# Design review: a minibinder against a Corynebacterium DUF1877 family protein

The target is a DUF1877 family protein from Corynebacterium, possibly a single domain of it: MKQKLCAEYLRISDEEAARLVEVAAPAATSDGGTAGLVNDGAEKIILQHFVDVPDEDALDIDTDWESLLRTLTGNPIDGQALGDPLAEAILGADRVCRKPLSAVIRADRVGDVHQTLASIDLDARITDNGSLIDEATATQRYRELLAFYEETKAARSAVLVAIS

The starting design is a minibinder of 88 residues: GAEAERIRKLYEASRRETFQIVIDARAAGLTKKQTLAKVDAMAEAKRDEFGSEEAFQKFANEMRKVTSRIYNWKAVKNGEPPDDDDDN

Structure prediction before any mutation:
Amino acid sequence: MKQKLCAEYLRISDEEAARLVEVAAPAATSDGGTAGLVNDGAEKIILQHFVDVPDEDALDIDTDWESLLRTLTGNPIDGQALGDPLAEAILGADRVCRKPLSAVIRADRVGDVHQTLASIDLDARITDNGSLIDEATATQRYRELLAFYEETKAARSAVLVAIS
Amino acid sequence: GAEAERIRKLYEASRRETFQIVIDARAAGLTKKQTLAKVDAMAEAKRDEFGSEEAFQKFANEMRKVTSRIYNWKAVKNGEPPDDDDDN
């Protein structure tokens, strides 16, 4: 089933990414309760970034993220990155919120994600895995993502991905 | 330059206005379509800030995207402002 969800990528400080991971982490409760539930604090922090991050630190690839994910990885949508840096480039690495689907890439992983993304032959991937969007659009989105990750690496920053 | 900085500040301010419009609209029981109409009106009031129709349409479309993305977020449904550091 296809949802018309959009993906936005925000350049944030690694300190804020770490904070999101901490807030989102399952807390050990004294009675072993509802560990793993996303709390209101994580969503509010994500919303604040989504509203406040300057346009120059944001990349919006609309609904094209789903086709690009399939083109890059050859796999159907998976709400979890399986350690594949190409899937992480689209979905993020560490989940921090379930609704909206959100994840971060810590600053120390951004370089690896960028390098892996830069290493692919997109035309070969389109040939092998297909593309649900036209090839010119897929190429444009790929170049935008690559530039975003390159700039984020240079800034020694983290990435917050929000799909909503 | 100074023009780029002015436009960045306008985008930042407009994102915050958009968030507040959506909160108010959700509190009033408006649909997403009605909420988008209010955001469109806010954007239209700022048309003269942009030097071309293309620049204005890019801006207006961004505010509509923000609206569509946050309309159903729990924090928005609960009326929580994005910048509240004074909570105990």

The site centers on a target helix that presents the hydrophobic residues I46, L47, F50 and V51. Around them lie the target's P100 and S164 and its acidic residues E8, E43, D52, D55, E56 and D60. Helix 3 of the starting binder lays W73, I70 and V76 on the hydrophobic patch, while its K65 and R69 form salt bridges nearby. Binder helix 1 adds F19 and the arginines R8, R15 and R16.

All structures and outcomes here are predictions from a structural model, plausible but untested by experiment. Each trial makes one replacement in the baseline, meaning the best design up to that point.

## Helix 3 and the surface around target F50

Trial 1, R69->Q in binder helix 3, is predicted to impair binding. In the baseline, the arginine lies against target E8 and F50 and forms salt bridges with target E8 and D60. Glutamine is shorter and neutral, so the loss of charge pairing is a likely cause. The variant cannot be placed on the target with confidence, which leaves its own contacts unknown. R69 stays.

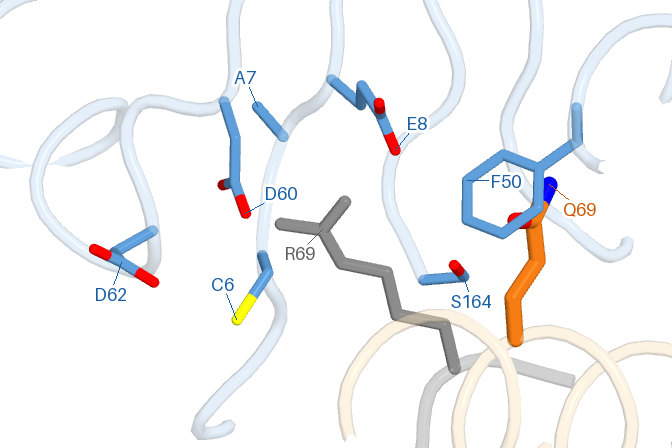
R69->Q laid onto the earlier design's pose, with the old side chain in gray, the new one in orange and target residues, including E8, F50 and D60, in blue. Each close-up shows one of several predicted models, with close polar atoms joined by dashes; the text counts only contacts that most of the models share.

In trial 2, W73->F, a turn further along helix 3, is expected to enhance affinity. The tryptophan sits among target E43, I46, L47, F50, P100 and S164, and phenylalanine keeps all of these neighbors except S164. The binder also shifts: its R15 trades a hydrogen bond to the backbone of target F50 for bonds to the backbone of target V51 and D52. Binder E62 moves away from the like charge of target E8, and binder K65 gives up its salt bridge with target D60. The smaller ring may let the helices settle more comfortably while still covering the hydrophobic patch. F73 is carried forward.

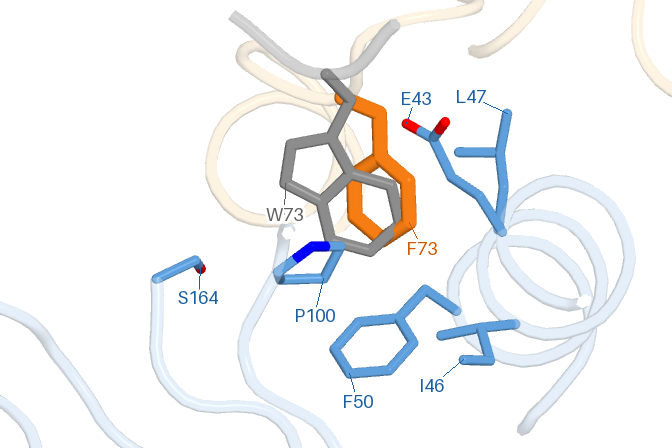
W73->F among target residues E43, I46, L47, F50, P100 and S164.

## Helix 1, the tail loop and the target's V51 to D55 stretch

R15->F in binder helix 1, trial 3, is predicted to be very harmful. The baseline arginine hydrogen bonds to the backbone of target V51 and D52 and rests against those residues and target P54. A phenyl ring has no donor to offer backbone carbonyls, which probably accounts for much of the loss, although the model finds no reliable pose for the variant. The baseline keeps R15.

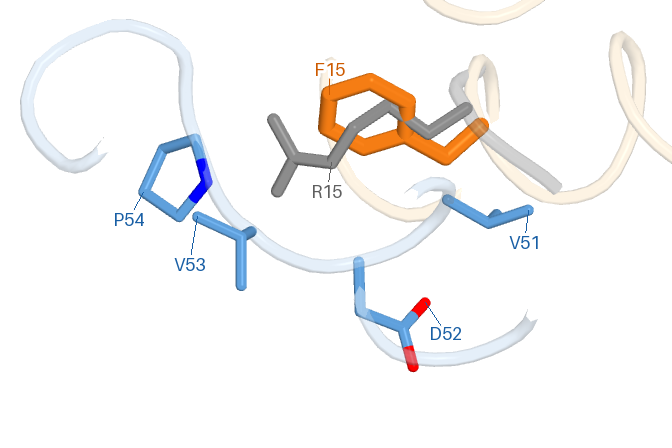
R15->F laid onto the earlier design's pose, beside target V51, D52, V53 and P54.

Trial 4 makes P82->E in the binder's tail loop, after helix 3, and underperforms in silico. The proline only grazes target Q48, and the glutamate variant has no dependable placement, so the contacts do not explain the result. Extra flexibility or another negative charge facing an acidic target could contribute. P82 is retained.

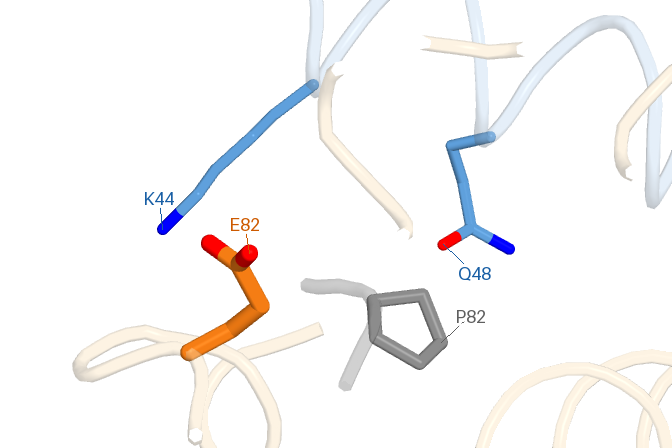
P82->E laid onto the earlier design's pose, near target K44 and Q48.

Trial 5, E62->Y in binder helix 3, is expected to reduce affinity. The glutamate sits close to the like charges of target D55 and E56, yet it also packs against D55 and hydrogen bonds to its backbone. With tyrosine, the binding geometry becomes uncertain. The backbone bond may be worth more than the repulsion costs, and a bulky ring may be unable to reproduce it. E62 remains.

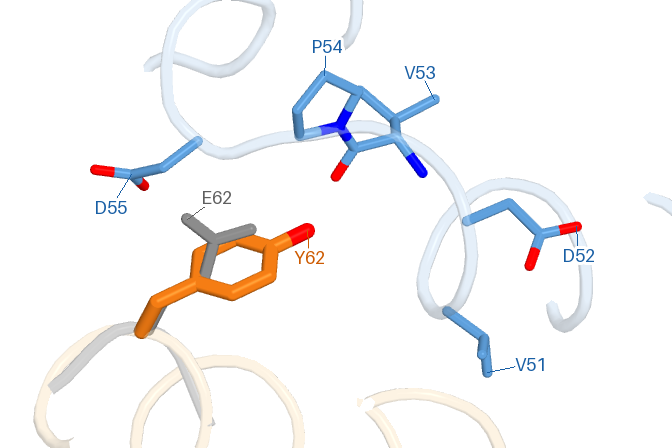
E62->Y laid onto the earlier design's pose, alongside target V51 through D55.

## Helix 3 and the acidic rim

With K74->L in binder helix 3, trial 6 outperforms the baseline in silico by a wide margin. The lysine forms a salt bridge with target D40, and its backbone hydrogen bonds to target E43. Leucine has neither interaction and only brushes target L47, but the pose shifts. Binder N72 now meets target S164, and binder V76 settles against target P100 and S164. In exchange, binder R15 stops packing against target D52, binder R16 loses its salt bridge to that residue, and binder I70 leaves target L47.

Leucine's own contact seems too slight to explain the gain. More plausibly, releasing the polar links lets this end of helix 3 find a better seat, perhaps aided by leucine's preference for helices. L74 joins F73 in the baseline.

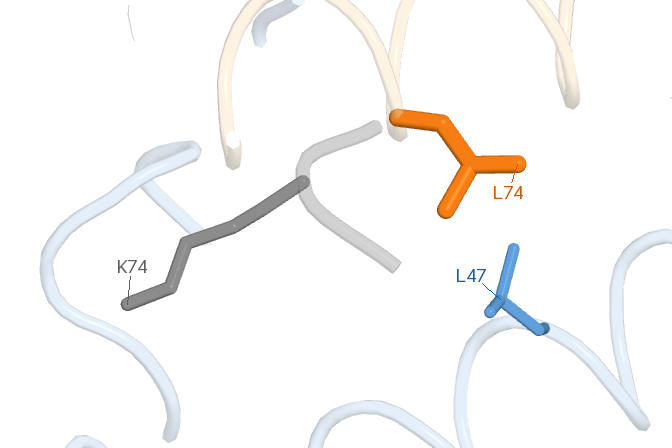
K74->L near target L47, with the old binder laid onto the new pose.

Trial 7, E62->K, is predicted to impair binding severely. In place of the glutamate's hydrogen bond to the backbone of target D55, lysine makes a salt bridge with D55 and still packs against it. Meanwhile binder K65, which pairs with D55 in this baseline, loses that bridge. The charge reversal therefore appears to swap one salt bridge for another while sacrificing the backbone bond. Together with the tyrosine result, this suggests that glutamate's specific geometry matters more here than simple charge matching. The replacement is dropped.

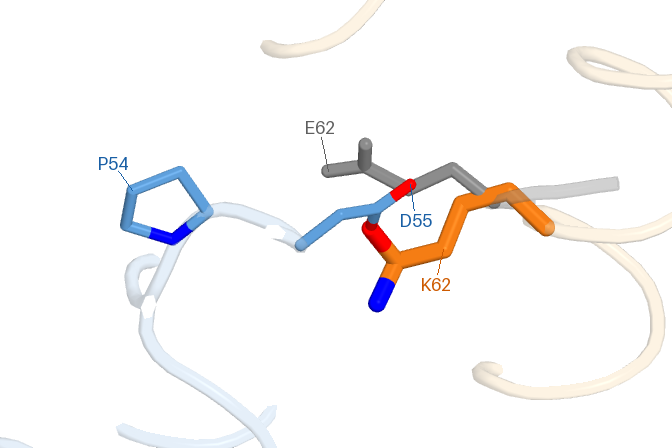
E62->K next to target P54 and D55.

In trial 8, R69->L is expected to reduce affinity sharply. In this baseline the arginine lies against target E8 and F50, forms a salt bridge with E8 and hydrogen bonds to the backbone of F50. Leucine can supply hydrophobic surface but neither polar interaction, and no trustworthy pose emerges. Since glutamine also fares poorly, the position seems to depend on arginine's reach and charged tip. R69 is kept.

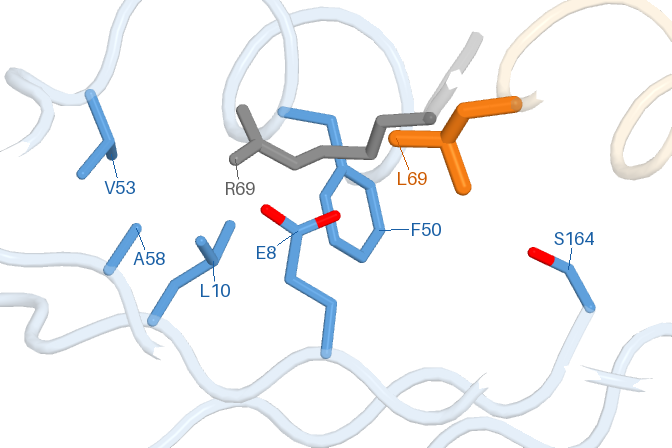
R69->L with target E8, L10, F50, V53, A58 and S164.

## The tail loop and the flanks of helix 3

Trial 9, P82->T, is predicted to be harmless, though it brings no gain. The proline now rests on target Q3, whereas threonine makes only glancing contact with target Q3, K4 and S164. Proline's rigidity thus seems dispensable in this baseline. The earlier glutamate result may reflect charge, but it comes from a different baseline, so the comparison is loose. The baseline is unchanged.

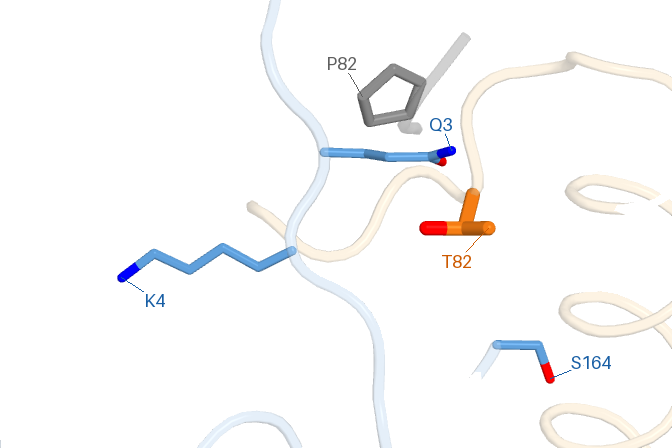
P82->T near target Q3, K4 and S164.

Y71->W in binder helix 3, trial 10, is expected to leave affinity about where it is. Neither ring makes a lasting contact with the target, so the added aromatic surface presumably has nothing to engage. Y71 stays.

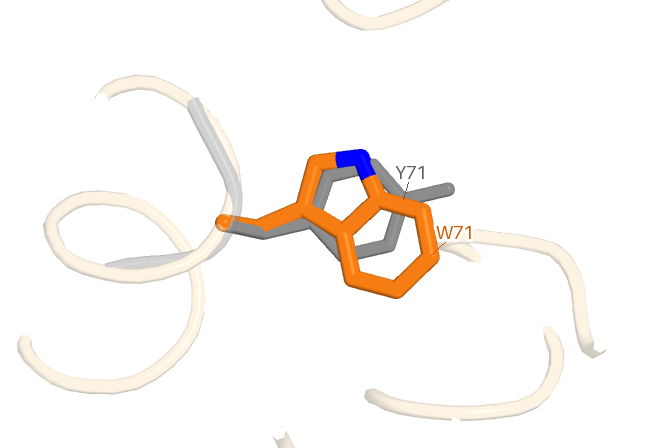
Y71->W, with no target residue close enough to be drawn.

Trial 11 introduces V66->A in the same helix and is predicted to be strongly harmful. The valine only just reaches target F50, and alanine has no steady contact with the target. Over on helix 1, binder R15 loses its hydrogen bonds to the backbone of target V51 and D52, gaining only packing against D52. Valine may act as a spacer that holds the helices in the arrangement R15 needs, a role its light target contact would not reveal. V66 is retained.

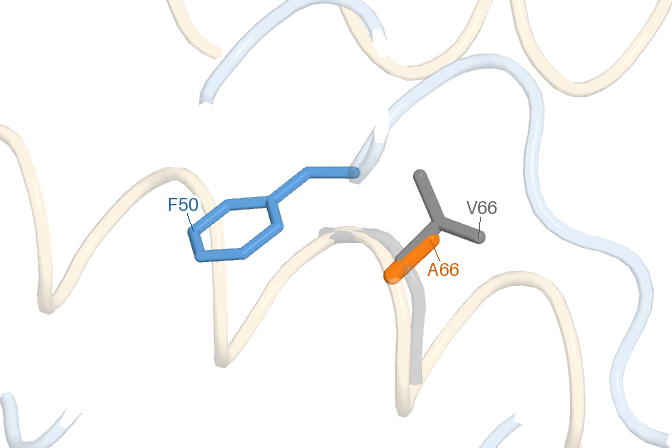
V66->A beside target F50.

In trial 12, K77->A in binder helix 3 performs on a par with the baseline in silico. The lysine lies against target E43 and P100 without forming a salt bridge, and alanine keeps the P100 contact. Elsewhere, binder E62 is no longer close to target E56. The long charged side chain appears to add little, but removing it offers no advantage, and K77 remains.

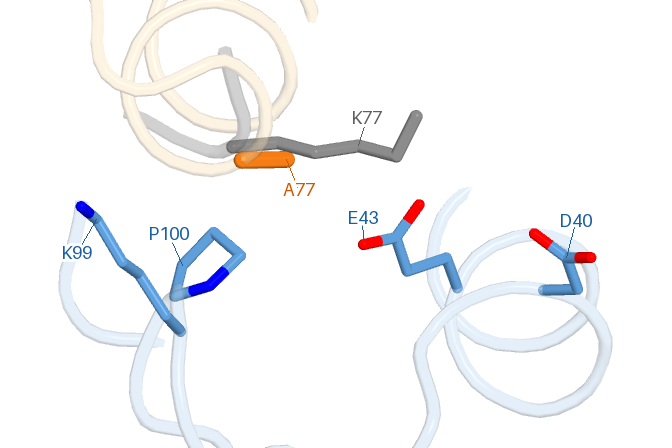
K77->A with target D40, E43, K99 and P100.

## Helix 1 and the hydrophobic patch

Trial 13, R16->K in binder helix 1, is predicted to have little effect on binding. Arginine and lysine both merely skim target V51. The salt bridge from this position to target D52 is already absent in the baseline, so a conservative replacement probably has little to disturb. It is not carried forward.

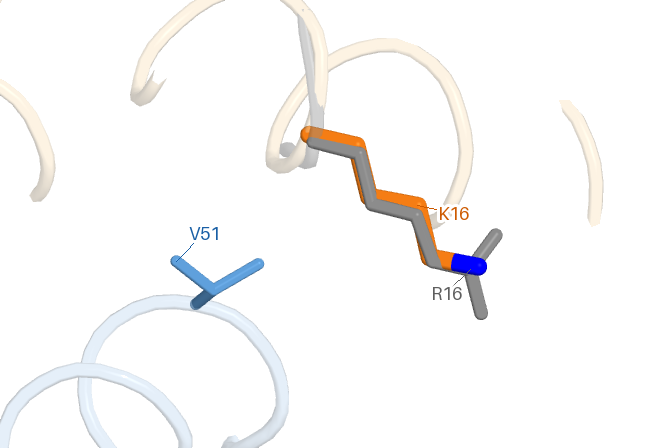
R16->K near target V51.

F19->I, also in helix 1, is expected to reduce affinity in trial 14. Both side chains pack against target V51, but with isoleucine, binder R15 loses its hydrogen bond to the backbone of target D52. Binder E62 also moves away from target E56, as it does in the neutral trial 12. The shorter, branched side chain may seat helix 1 differently and, much like alanine at position 66, unsettle R15. The baseline keeps F19.

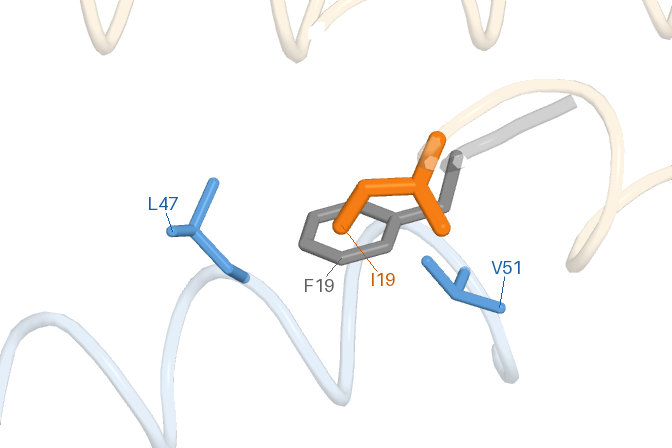
F19->I beside target L47 and V51.

Trial 15, F73->L in binder helix 3, underperforms heavily in silico. Phenylalanine nestles among target E43, I46, L47, F50 and P100, whereas the leucine variant cannot be positioned reliably. Hydrophobicity alone seems insufficient here. With tryptophan also ranking below phenylalanine, the likeliest reading is that this spot suits a flat aromatic ring of moderate size. F73 stays.

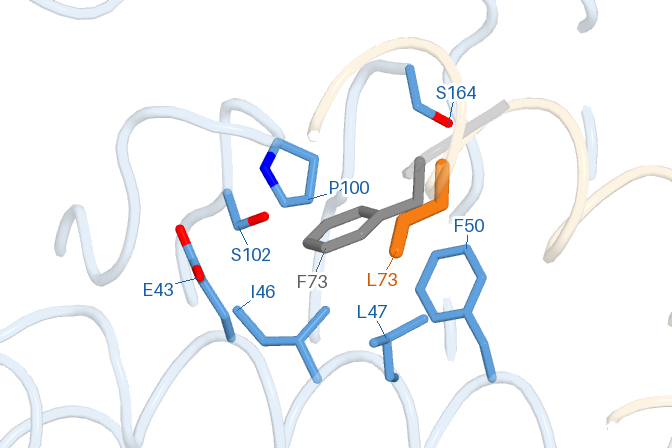
F73->L among target E43, I46, L47, F50, P100, S102 and S164.

In trial 16, A13->S in binder helix 1 is predicted to be neither helpful nor harmful. Neither residue holds a contact with the target, which fits the indifference to a small polar replacement. Binder E62 again drifts from target E56 without evident benefit. A13 is kept.

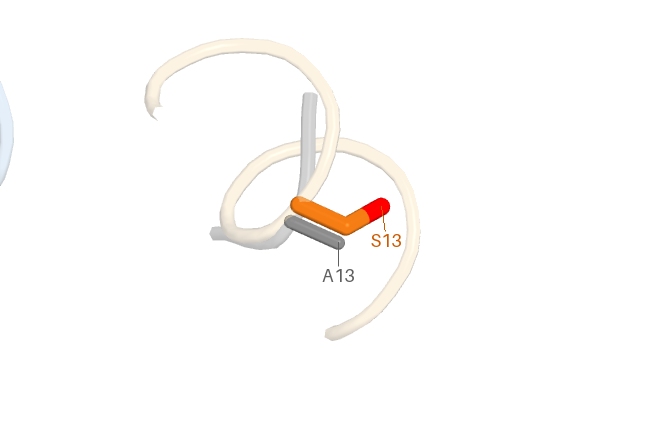
A13->S, with no target residue near enough to be drawn.

## The whole interface

The best design carries W73->F and K74->L. It far outperforms the starting design in silico, and its interface is modelled with confidence.

Its sequence is: GAEAERIRKLYEASRRETFQIVIDARAAGLTKKQTLAKVDAMAEAKRDEFGSEEAFQKFANEMRKVTSRIYNFLAVKNGEPPDDDDDN

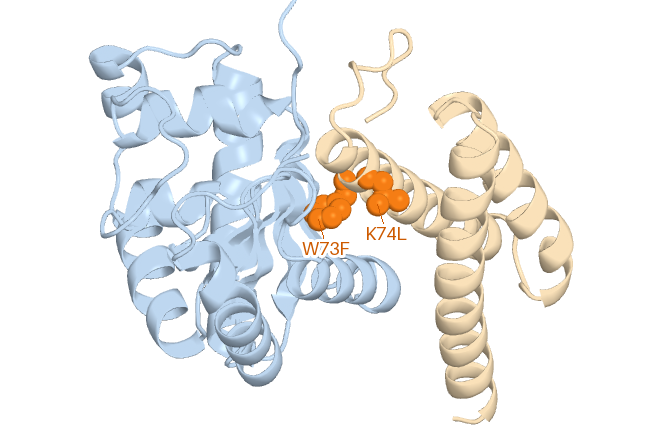
The whole final complex, with the target in pale blue, the binder in pale orange and the side chains that differ from the start, F73 and L74, as orange spheres.

The predictions favor a binder that combines an aromatic anchor with well-placed polar contacts, several of them to the target's backbone. At binder position 73, they prefer phenylalanine to both tryptophan and leucine for covering target I46, L47, F50 and P100. They favor arginine at 69, reaching target E8 and the backbone of F50, and arginine at 15, bonding to the backbone of target V51 and D52. Glutamate is preferred at 62 despite its acidic neighbors, with binder K65 supplying the salt bridge to target D55.

Supporting positions matter in the model too. Binder V66 and F19 appear to keep R15 in place, and leucine at 74 goes with a pose that brings binder N72 and V76 onto the target's P100 and S164 region. Binder positions 13, 16, 71 and 77 each tolerate the one replacement tried, and 82 tolerates threonine. The predictions argue against uncharged replacements for R15 or R69, smaller side chains at 19 or 66, loss of the ring at 73, glutamate at 82, and replacing E62 simply because it faces a like charge.